Target: Beta-hydroxyacyl-ACP dehydratase from Betaproteobacteria, possibly one domain of it: MTRISFTFEADHPAFAGHFPGRPIVPGVQLLDRVEKIAEFECGPCELKVAKFLSPAGPGELLDLEYSVEDGLLSFEIRCGDRRIATGRFSSRTS
Starting binder: an antibody Fv with a heavy chain (HC) and a light chain (LC), each numbered sequentially from its own first residue: VH: QVQLVQSGAELKKPGSSVKVSCKASGYTFTDYNINWVKQAPGQGLEWIGRIHYRNLATHYNQDFKDKATLTVDKSTNTAYMELSSLRSEDTAVYYCARIQFFRISDWGQGTLVTVSS VL: DIQMTQSPSTLSASVGDRVTITCKASENIENFLSWYQQKPGKAPKLLIYGASNLETGVPSRFSGSGSGTDFTLTISSLQPDDFATYYCGQAYIKNTTFGQGTKVEVK

Predicted structure:
Amino acid sequence: MTRISFTFEADHPAFAGHFPGRPIVPGVQLLDRVEKIAEFECGPCELKVAKFLSPAGPGELLDLEYSVEDGLLSFEIRCGDRRIATGRFSSRTS
Amino acid sequence: QVQLVQSGAELKKPGSSVKVSCKASGYTFTDYNINWVKQAPGQGLEWIGRIHYRNLATHYNQDFKDKATLTVDKSTNTAYMELSSLRSEDTAVYYCARIQFFRISDWGQGTLVTVSS
Amino acid sequence: DIQMTQSPSTLSASVGDRVTITCKASENIENFLSWYQQKPGKAPKLLIYGASNLETGVPSRFSGSGSGTDFTLTISSLQPDDFATYYCGQAYIKNTTFGQGTKVEVK
């Protein structure tokens, strides 16, 4: 199991339009980060499932944990004890 | 115990080719990418490319796109790197290494390829 | 391609010294930065991954910090076993690149 930490700073372009006065990291931005990792680990891949469990805000330290087995990447994103997102990517060819 | 065992040293003439092998044991080979790295005498580390065992996707350093070809043999858990049209500048130690995204955790022992007339 | 620039290229130090090596990326690589140690005639050895995570079996005198473009490897109290060449490496998007290396040698 591998763990990677990251943040979205308050001036990140993803917060424009998401939502004035209440910035939230869009789910697609979280998935784009995980997809880059999945393509590196598994090659070309596709999202199988994603669940968004609670919102993430600017400056929050997000911990991504993931594992890869048989071309399947399973992941969870947390902020401390708060679950943010879970899901799976799979290799498109194999 | 994870092991990557590379083929032995090679002495080659200019214009020829060489195929370096990297046999994996101690882990499931199909779940990991194999990186190849060049280190010329007295020089630093230079990434050649990476191959995904499961789907055979490759990513090459632009400088090695026409020099190196990466393949795998699933039946023997062995990765290969073939270097073509060898020149004296290709003289180096070549490493295979297991990689997970941003870390190269296990390295082969290295294979010296010497190109001389 | 993302370029990695290490400094210094060579560093002379004595046992017990605090050693600091820096690595600068030409683009934001978040925390996708690793540090490697290499001794002559040996394969590189992973020390730090994800900018600050210590690999299993690596002594606690090694630490890493930084994110984005500026990264630091620190050896809090240099030991005889630490005279070696150190490389940073990134694997952010598709390719991998290494810094040119920092040789830590006896003063």

Every structure and every binding effect described here is a computer prediction; none has been measured in a laboratory.

## HC F101Y, in CDR-H3

What is F101Y in HC likely to do to binding, compared with the starting design?

Likely enhance it, and the mutation is kept in the current lead. The start has no reliable modelled pose, so F101's old contacts are unknown. In the new model, HC Y101 packs against the target's T2 and Y66, and its backbone hydrogen-bonds to E41. Tyrosine keeps the aromatic ring and adds a polar hydroxyl, which may suit this mixed patch.

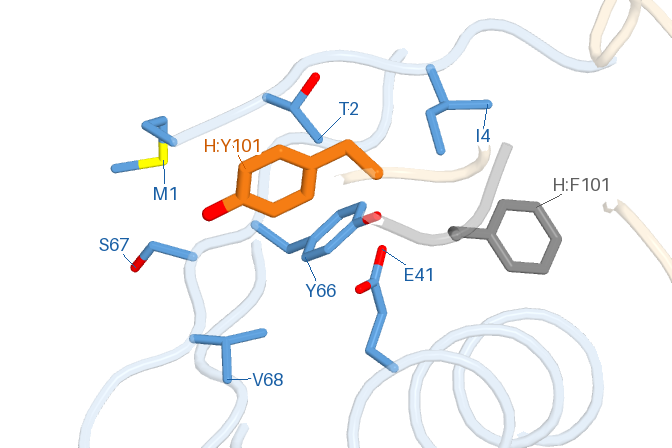
HC F101Y, with the old side chain in gray, the new one in orange and target residues, including T2, E41 and Y66, in blue. In every panel, a dashed line is a polar contact in that particular model; only those that persist from model to model count as bonds in the text.

## HC R50F + LC A91I, in CDR-H2 and CDR-L3

What would you expect if R50F in HC and A91I in LC were applied together and then tested against the target?

Expect much weaker binding, probably; the current lead stays. In that lead, HC R50 and LC A91 both pack on the target's F40. With the pair changed, the model can't place the binder dependably, so there are no new contacts to read. Losing arginine's positive charge may contribute, but the two mutations aren't separated.

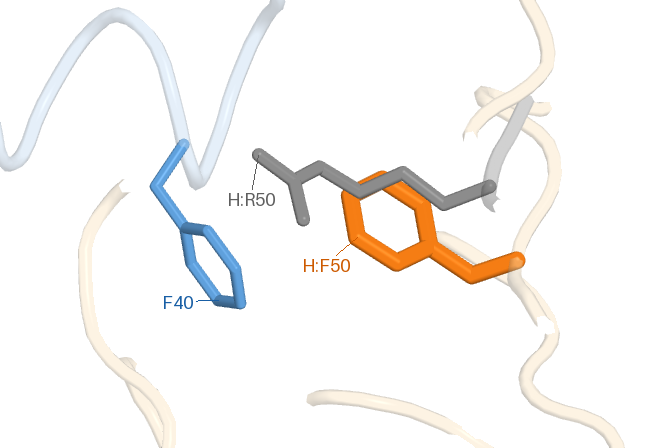
HC R50F beside the target's F40.

## HC R50W + LC Y92F, in CDR-H2 and CDR-L3

Before I put R50W in HC and Y92F in LC on the order sheet, tell me: do they hurt binding to the target?

Yes, predicted binding suffers badly, and the lead is unchanged. HC R50 packs on the target's F40, while LC Y92 makes only light contact with R33 and F40. No trustworthy pose emerges for the variant. Tryptophan, like phenylalanine before it, lacks arginine's charge, a possible reason, though Y92F could share the blame.

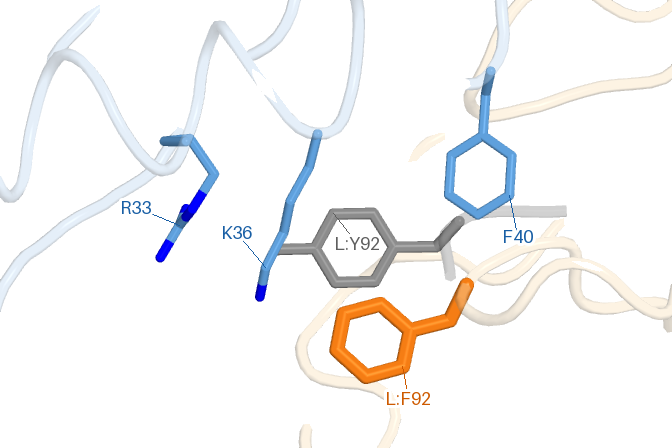
LC Y92F, with the target's R33, K36 and F40.

## HC N55G, in CDR-H2

Up, down, or flat: predicted binding after N55G in HC?

Down, by a large margin, so the current lead holds. The side chain of HC N55 hydrogen-bonds to the target's backbone at C42 and R92, and its own backbone bonds to S94. Glycine has no side chain to make the first two bonds, which probably explains much of the loss. This mutation is tried alone, so the effect belongs to position 55. The variant's own pose is too uncertain to interpret.

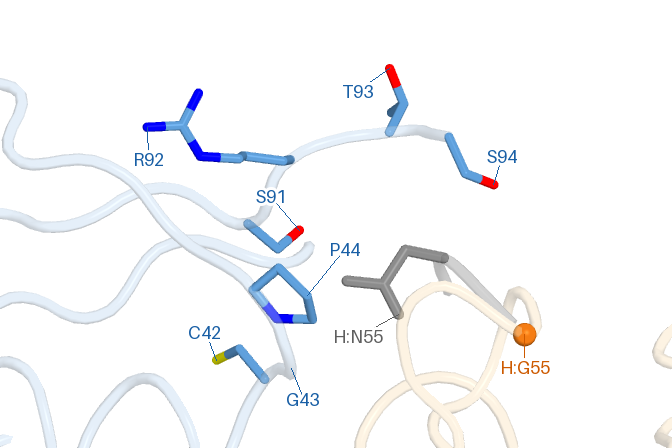
HC N55G laid onto the earlier design's pose, with target residues including C42, R92 and S94.

## HC R54N + HC N55K, in CDR-H2

What are R54N and N55K, both in HC, likely to do to binding?

Likely diminish it; the lead doesn't change. HC R54 packs on the target's D70 and G71 and forms a salt bridge with D70, next to the N55 bonds just described. The new side chains have no dependable modelled positions. Asparagine is neutral and can't form that salt bridge, a likely part of the cost, but N55K changes at the same time.

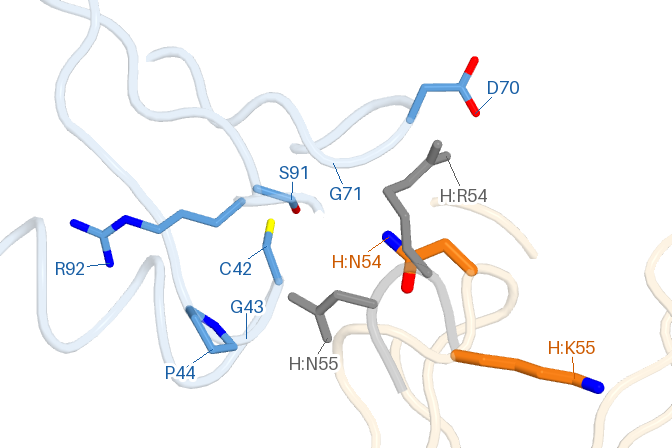
HC R54N and N55K, with target residues including C42, D70, G71 and R92.

## HC H52Y + LC I93P, in CDR-H2 and CDR-L3

What would you expect if H52Y in HC and I93P in LC were applied to the binder and then tested?

Expect stronger binding, probably; this design becomes the current lead. HC H52 packs on the target's C42 and G43 and bonds to G43's backbone. Y52 instead bonds to the backbone of E39 and F40 and packs across F40, E41, C42 and G43. Its larger aromatic ring may cover more surface. LC I93 only grazes F40, and P93 has no steady contact. The contacts point towards Y52, but the pair is untested apart.

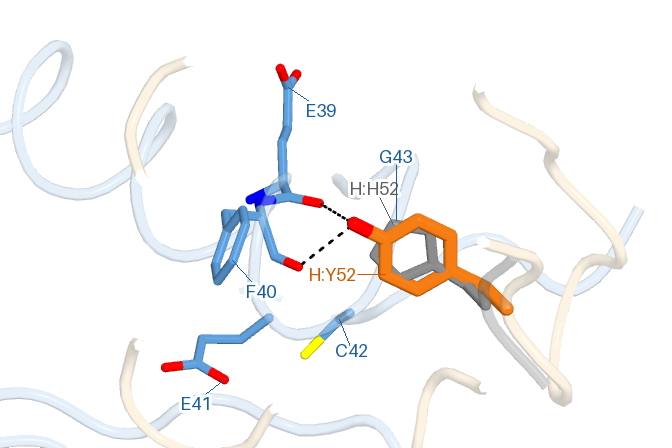
HC H52Y, with the target's E39, F40, E41, C42 and G43.

## HC Y52R + HC I99K, in CDR-H2 and CDR-H3

Before I put Y52R and I99K, both in HC, on the order sheet, tell me: do they hurt binding?

Yes, the predicted loss is large, and the current lead stays. Y52 supplies the broad packing and backbone bonds gained in the previous design, while I99 packs on the target's F40. The model finds no dependable pose with both replaced. Putting charged lysine where a greasy side chain meets aromatic F40 is a plausible problem, but Y52R may matter as much.

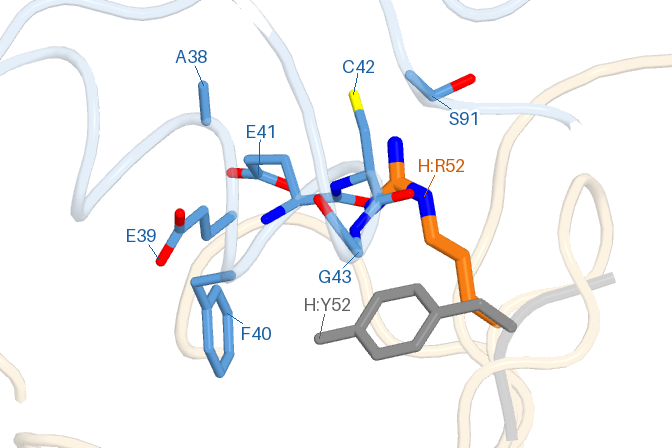
HC Y52R laid onto the earlier design's pose, with target residues including E39, F40, C42 and G43.

## HC D31S + HC Y101M, in CDR-H1 and CDR-H3

Up, down, or flat: predicted binding after D31S and Y101M in HC?

Down, steeply, with the lead kept. HC D31 bonds to the target's backbone at D70 and G71 and packs on V68, E69 and D70, despite its like charge near D70. HC Y101 packs on M1, T2 and Y66, its side chain bonding to M1's backbone and its own backbone to E41. Methionine can't replace tyrosine's polar hydroxyl, a possible reason. The variant's pose is unreliable, and the two effects can't be divided.

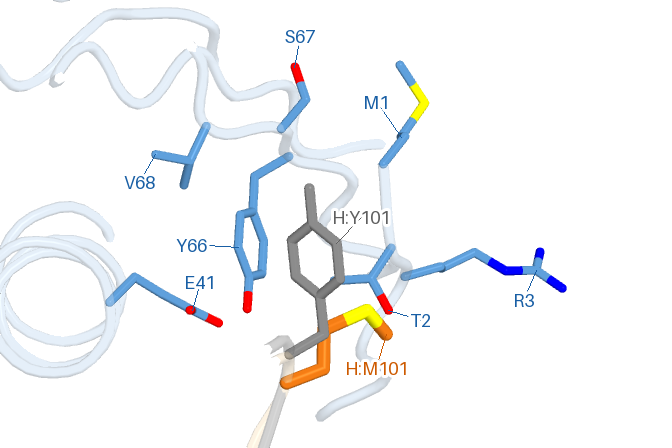
HC Y101M laid onto the earlier design's pose, with target residues including M1, T2, E41 and Y66.

## HC D31N + HC N33E, in CDR-H1

What are D31N and N33E, both in HC, likely to do to binding?

Likely diminish it greatly; the current lead remains. D31 makes the D70 and G71 backbone bonds noted above, and N33 lightly touches the target's F40 and E41. Neither replacement has a dependable modelled position. Glutamate at 33 would bring negative charge near E41, which may repel it, but D31N could also contribute.

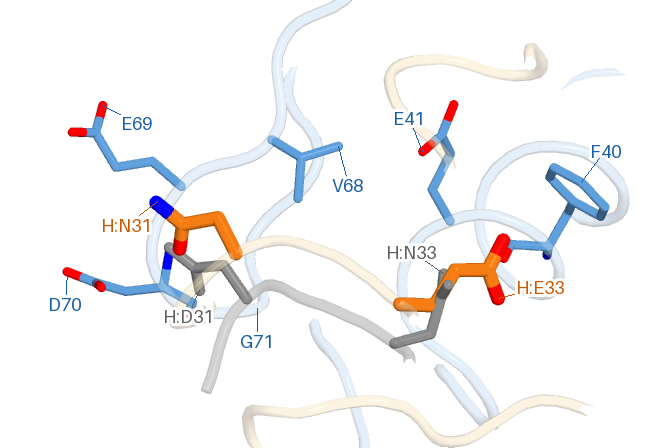
HC D31N and N33E, with target residues including F40, E41, D70 and G71.

## HC R54E + HC I99V, in CDR-H2 and CDR-H3

What would you expect if R54E and I99V were applied to HC and then tested against the target?

Expect weaker binding, likely, so the lead is unchanged. R54 bonds to D70's backbone and to S91, and packs on G71. E54 manages only slight contact with those three target residues, while V99 still packs on F40 as I99 does. Glutamate's negative charge probably sits poorly beside D70. The contacts implicate R54E more than I99V, without proving it.

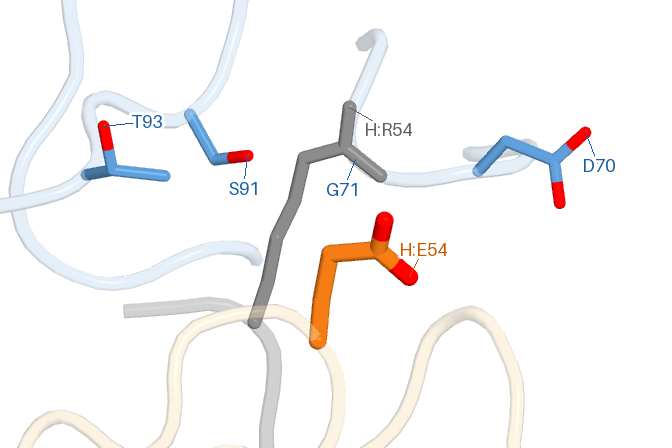
HC R54E, with the target's D70, G71, S91 and T93.

## HC Y101N + LC F32Y, in CDR-H3 and CDR-L1

Before I put Y101N in HC and F32Y in LC on the order sheet, tell me: do they hurt binding?

Yes, predicted binding suffers, and the lead stays. N101 keeps its backbone bond to E41 and gains a bond to the target's Y66, but loses its contacts with M1. LC Y32 keeps F32's packing on I4 and adds packing and a hydrogen bond to R33. These gains don't explain a weaker design; losing the aromatic ring at HC 101 is one possible cause.

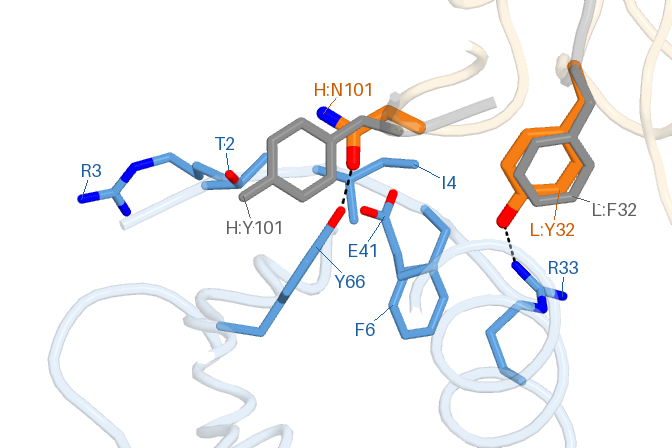
HC Y101N and LC F32Y, the old binder laid onto the new pose, with target residues including T2, I4, R33 and Y66.

## HC Y52L + HC Y101Q, in CDR-H2 and CDR-H3

Up, down, or flat: predicted binding after Y52L and Y101Q in HC?

Down, and far down; the current lead survives. Both tyrosines combine packing with side-chain hydrogen bonds: Y52 around the target's E39 to G43, Y101 around M1, T2 and Y66. Neither leucine nor glutamine offers an aromatic ring, which may be the shared weakness. The variant has no dependable pose, and the two losses can't be told apart.

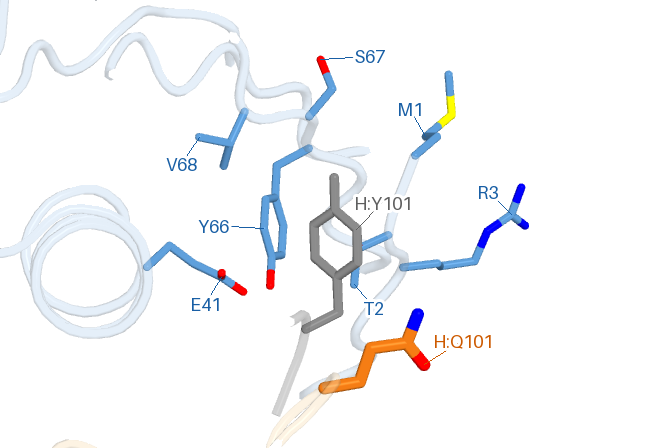
HC Y101Q, with target residues including M1, T2, E41 and Y66.

## LC F32I + LC A91W, in CDR-L1 and CDR-L3

What are F32I and A91W, both in LC, likely to do to binding?

Likely enhance it, and the pair enters the current lead. I32 still packs on the target's I4, as F32 does. A91 barely meets F40, whereas W91 packs on it firmly. Elsewhere, HC Y101 trades its bond to M1's backbone for one to V68's. Tryptophan's large aromatic surface plausibly suits F40, though F32I hasn't been tested separately.

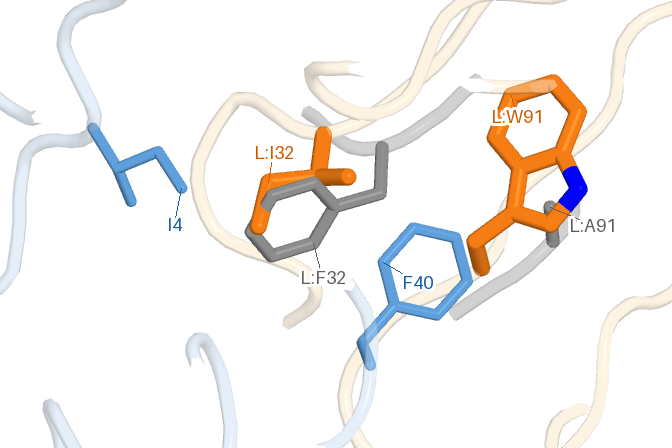
LC F32I and A91W, with the target's I4 and F40.

## HC F102N + LC E30L, in CDR-H3 and CDR-L1

What would you expect if F102N in HC and E30L in LC were applied and then tested against the target?

Expect stronger binding, probably; this design takes over as the current lead. HC F102 packs on the target's I4, I37, F40 and Y66. N102 packs on T2 and I4, and its backbone bonds to E41. LC E30 loses a salt bridge with R33, but L30 still packs on R33 and F6. W91 also reaches I37, and LC Y92 packs on K36. Leucine's greasy side chain may suit F6, yet the contacts don't clearly explain the gain.

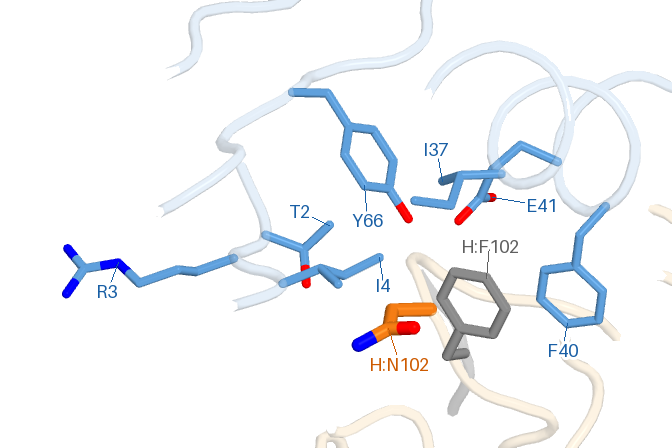
HC F102N, with target residues including T2, I4, I37, F40 and E41.

## LC Y92E, in CDR-L3

Before I put Y92E in LC on the order sheet, tell me: does it hurt binding to the target?

Yes, severely, by prediction, so the lead is kept. Y92 packs on the target's K36, but E92 has no steady contact, even though its charge is opposite to lysine's. Losing the aromatic ring is the likelier problem. Nearby, W91 also loses I37, and L30 swaps F6 for K36. With only one mutation made, the loss traces to position 92.

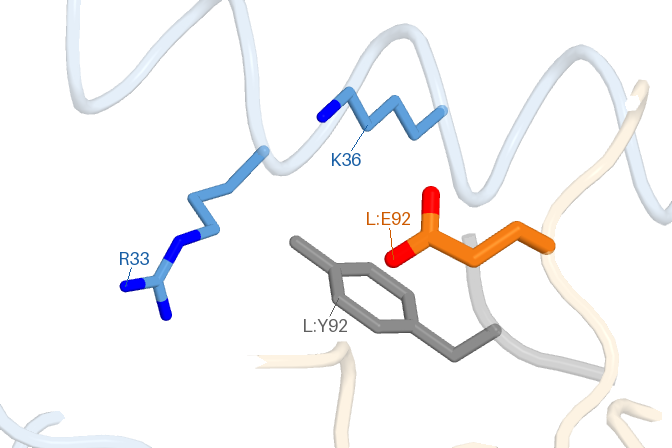
LC Y92E, with the target's R33 and K36.

## HC L56G + HC I99A, in CDR-H2 and CDR-H3

Up, down, or flat: predicted binding after L56G and I99A in HC?

Up, and this design becomes the current lead. Position 56 has no steady target contact before or after. A99 still packs on F40, as I99 does. Around them, HC N33 moves its bond from E41's backbone to F40's, Y101's backbone regains E41, and W91 adds I4. The smaller alanine may let neighbours settle, but neither mutation can be credited alone.

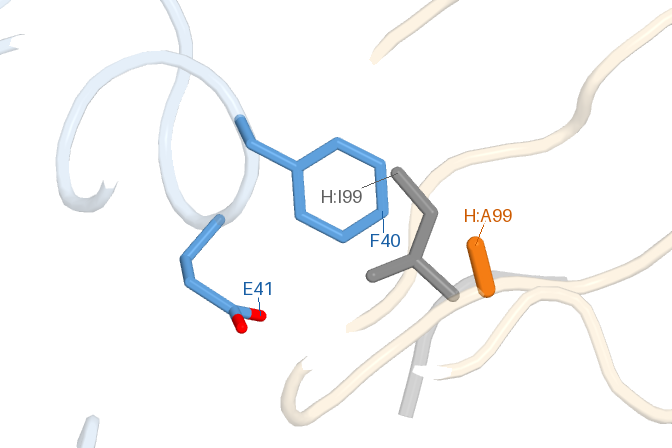
HC I99A, with the target's F40 and E41.

## HC R54Y + LC Y92M, in CDR-H2 and CDR-L3

What are R54Y in HC and Y92M in LC likely to do to binding?

Likely diminish it strongly; the current lead stays. Y54 keeps R54's bond to D70's backbone and its packing on D70 and G71. M92 still packs on K36 but loses I37, while L30, N31 and I32 in LC lose F6, S5 and I4 respectively. Missing positive charge beside D70 may hurt, but the contacts don't settle which mutation costs more.

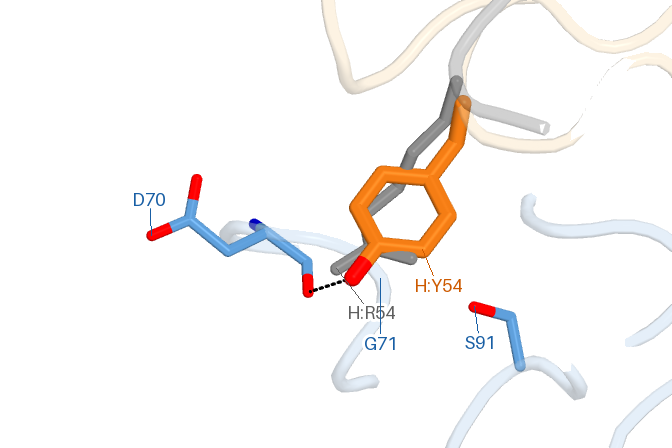
HC R54Y, with the target's D70, G71 and S91.

## LC L30P + LC Y92T, in CDR-L1 and CDR-L3

What would you expect if L30P and Y92T were applied to LC and then tested?

Expect much weaker binding, likely, with the lead unchanged. L30 packs on the target's F6 and R33, and Y92 on K36 and I37. P30 and T92 make only glancing contacts, and W91 loses I4 and I37. Both new side chains are smaller, so they probably cover less of the target. Their separate costs are unknown.

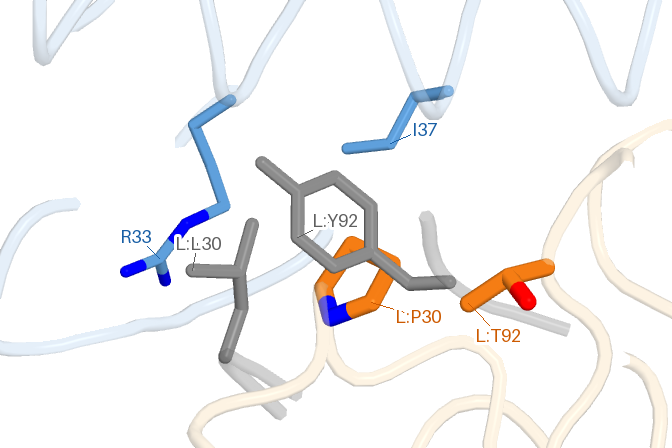
LC L30P and Y92T, the old binder laid onto the new pose, with the target's R33 and I37.

## The overall best, and what this target wants

Which design finishes best? The one carrying HC L56G + I99A on top of the earlier kept mutations, with predicted binding far stronger than the start's: VH: QVQLVQSGAELKKPGSSVKVSCKASGYTFTDYNINWVKQAPGQGLEWIGRIYYRNGATHYNQDFKDKATLTVDKSTNTAYMELSSLRSEDTAVYYCARAQYNRISDWGQGTLVTVSS VL: DIQMTQSPSTLSASVGDRVTITCKASENILNILSWYQQKPGKAPKLLIYGASNLETGVPSRFSGSGSGTDFTLTISSLQPDDFATYYCGQWYPKNTTFGQGTKVEVK

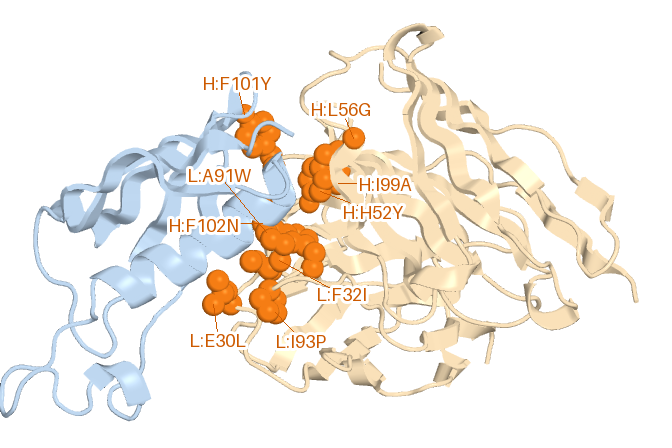
The whole final complex, with the target in pale blue, the binder in pale orange and side chains that differ from the start as orange spheres.

What do the predictions favor in a binder for this target?

Around the target's E39 to G43, they favor tyrosine at HC 52, which both packs and hydrogen-bonds; arginine and leucine there appear only in losing pairs. HC 99 favors a small, greasy side chain against F40, while lysine sits in a losing pair. Arginine at HC 50 is best kept, since both aromatic replacements belong to losing pairs.

Near D70, arginine at HC 54 looks valuable: asparagine, glutamate and tyrosine all accompany losses. Asparagine at HC 55 has firmer support, because glycine alone is costly. Aspartate at HC 31 is worth keeping despite its like charge near D70, though its replacements were never isolated.

Tyrosine at HC 101 suits the T2 and Y66 patch; it improves on phenylalanine by itself, and methionine, asparagine and glutamine all come with losses. On LC, tyrosine at 92 should stay beside K36 and I37, with glutamate the clearest thing to avoid. Tryptophan at 91, leucine at 30 and isoleucine at 32 fit the greasy surface around I4, F6, I37 and F40, although each arrived in a pair. Above all, avoid adding negative charge near D70 or E41, or trading the contacting tyrosines for smaller or non-aromatic side chains.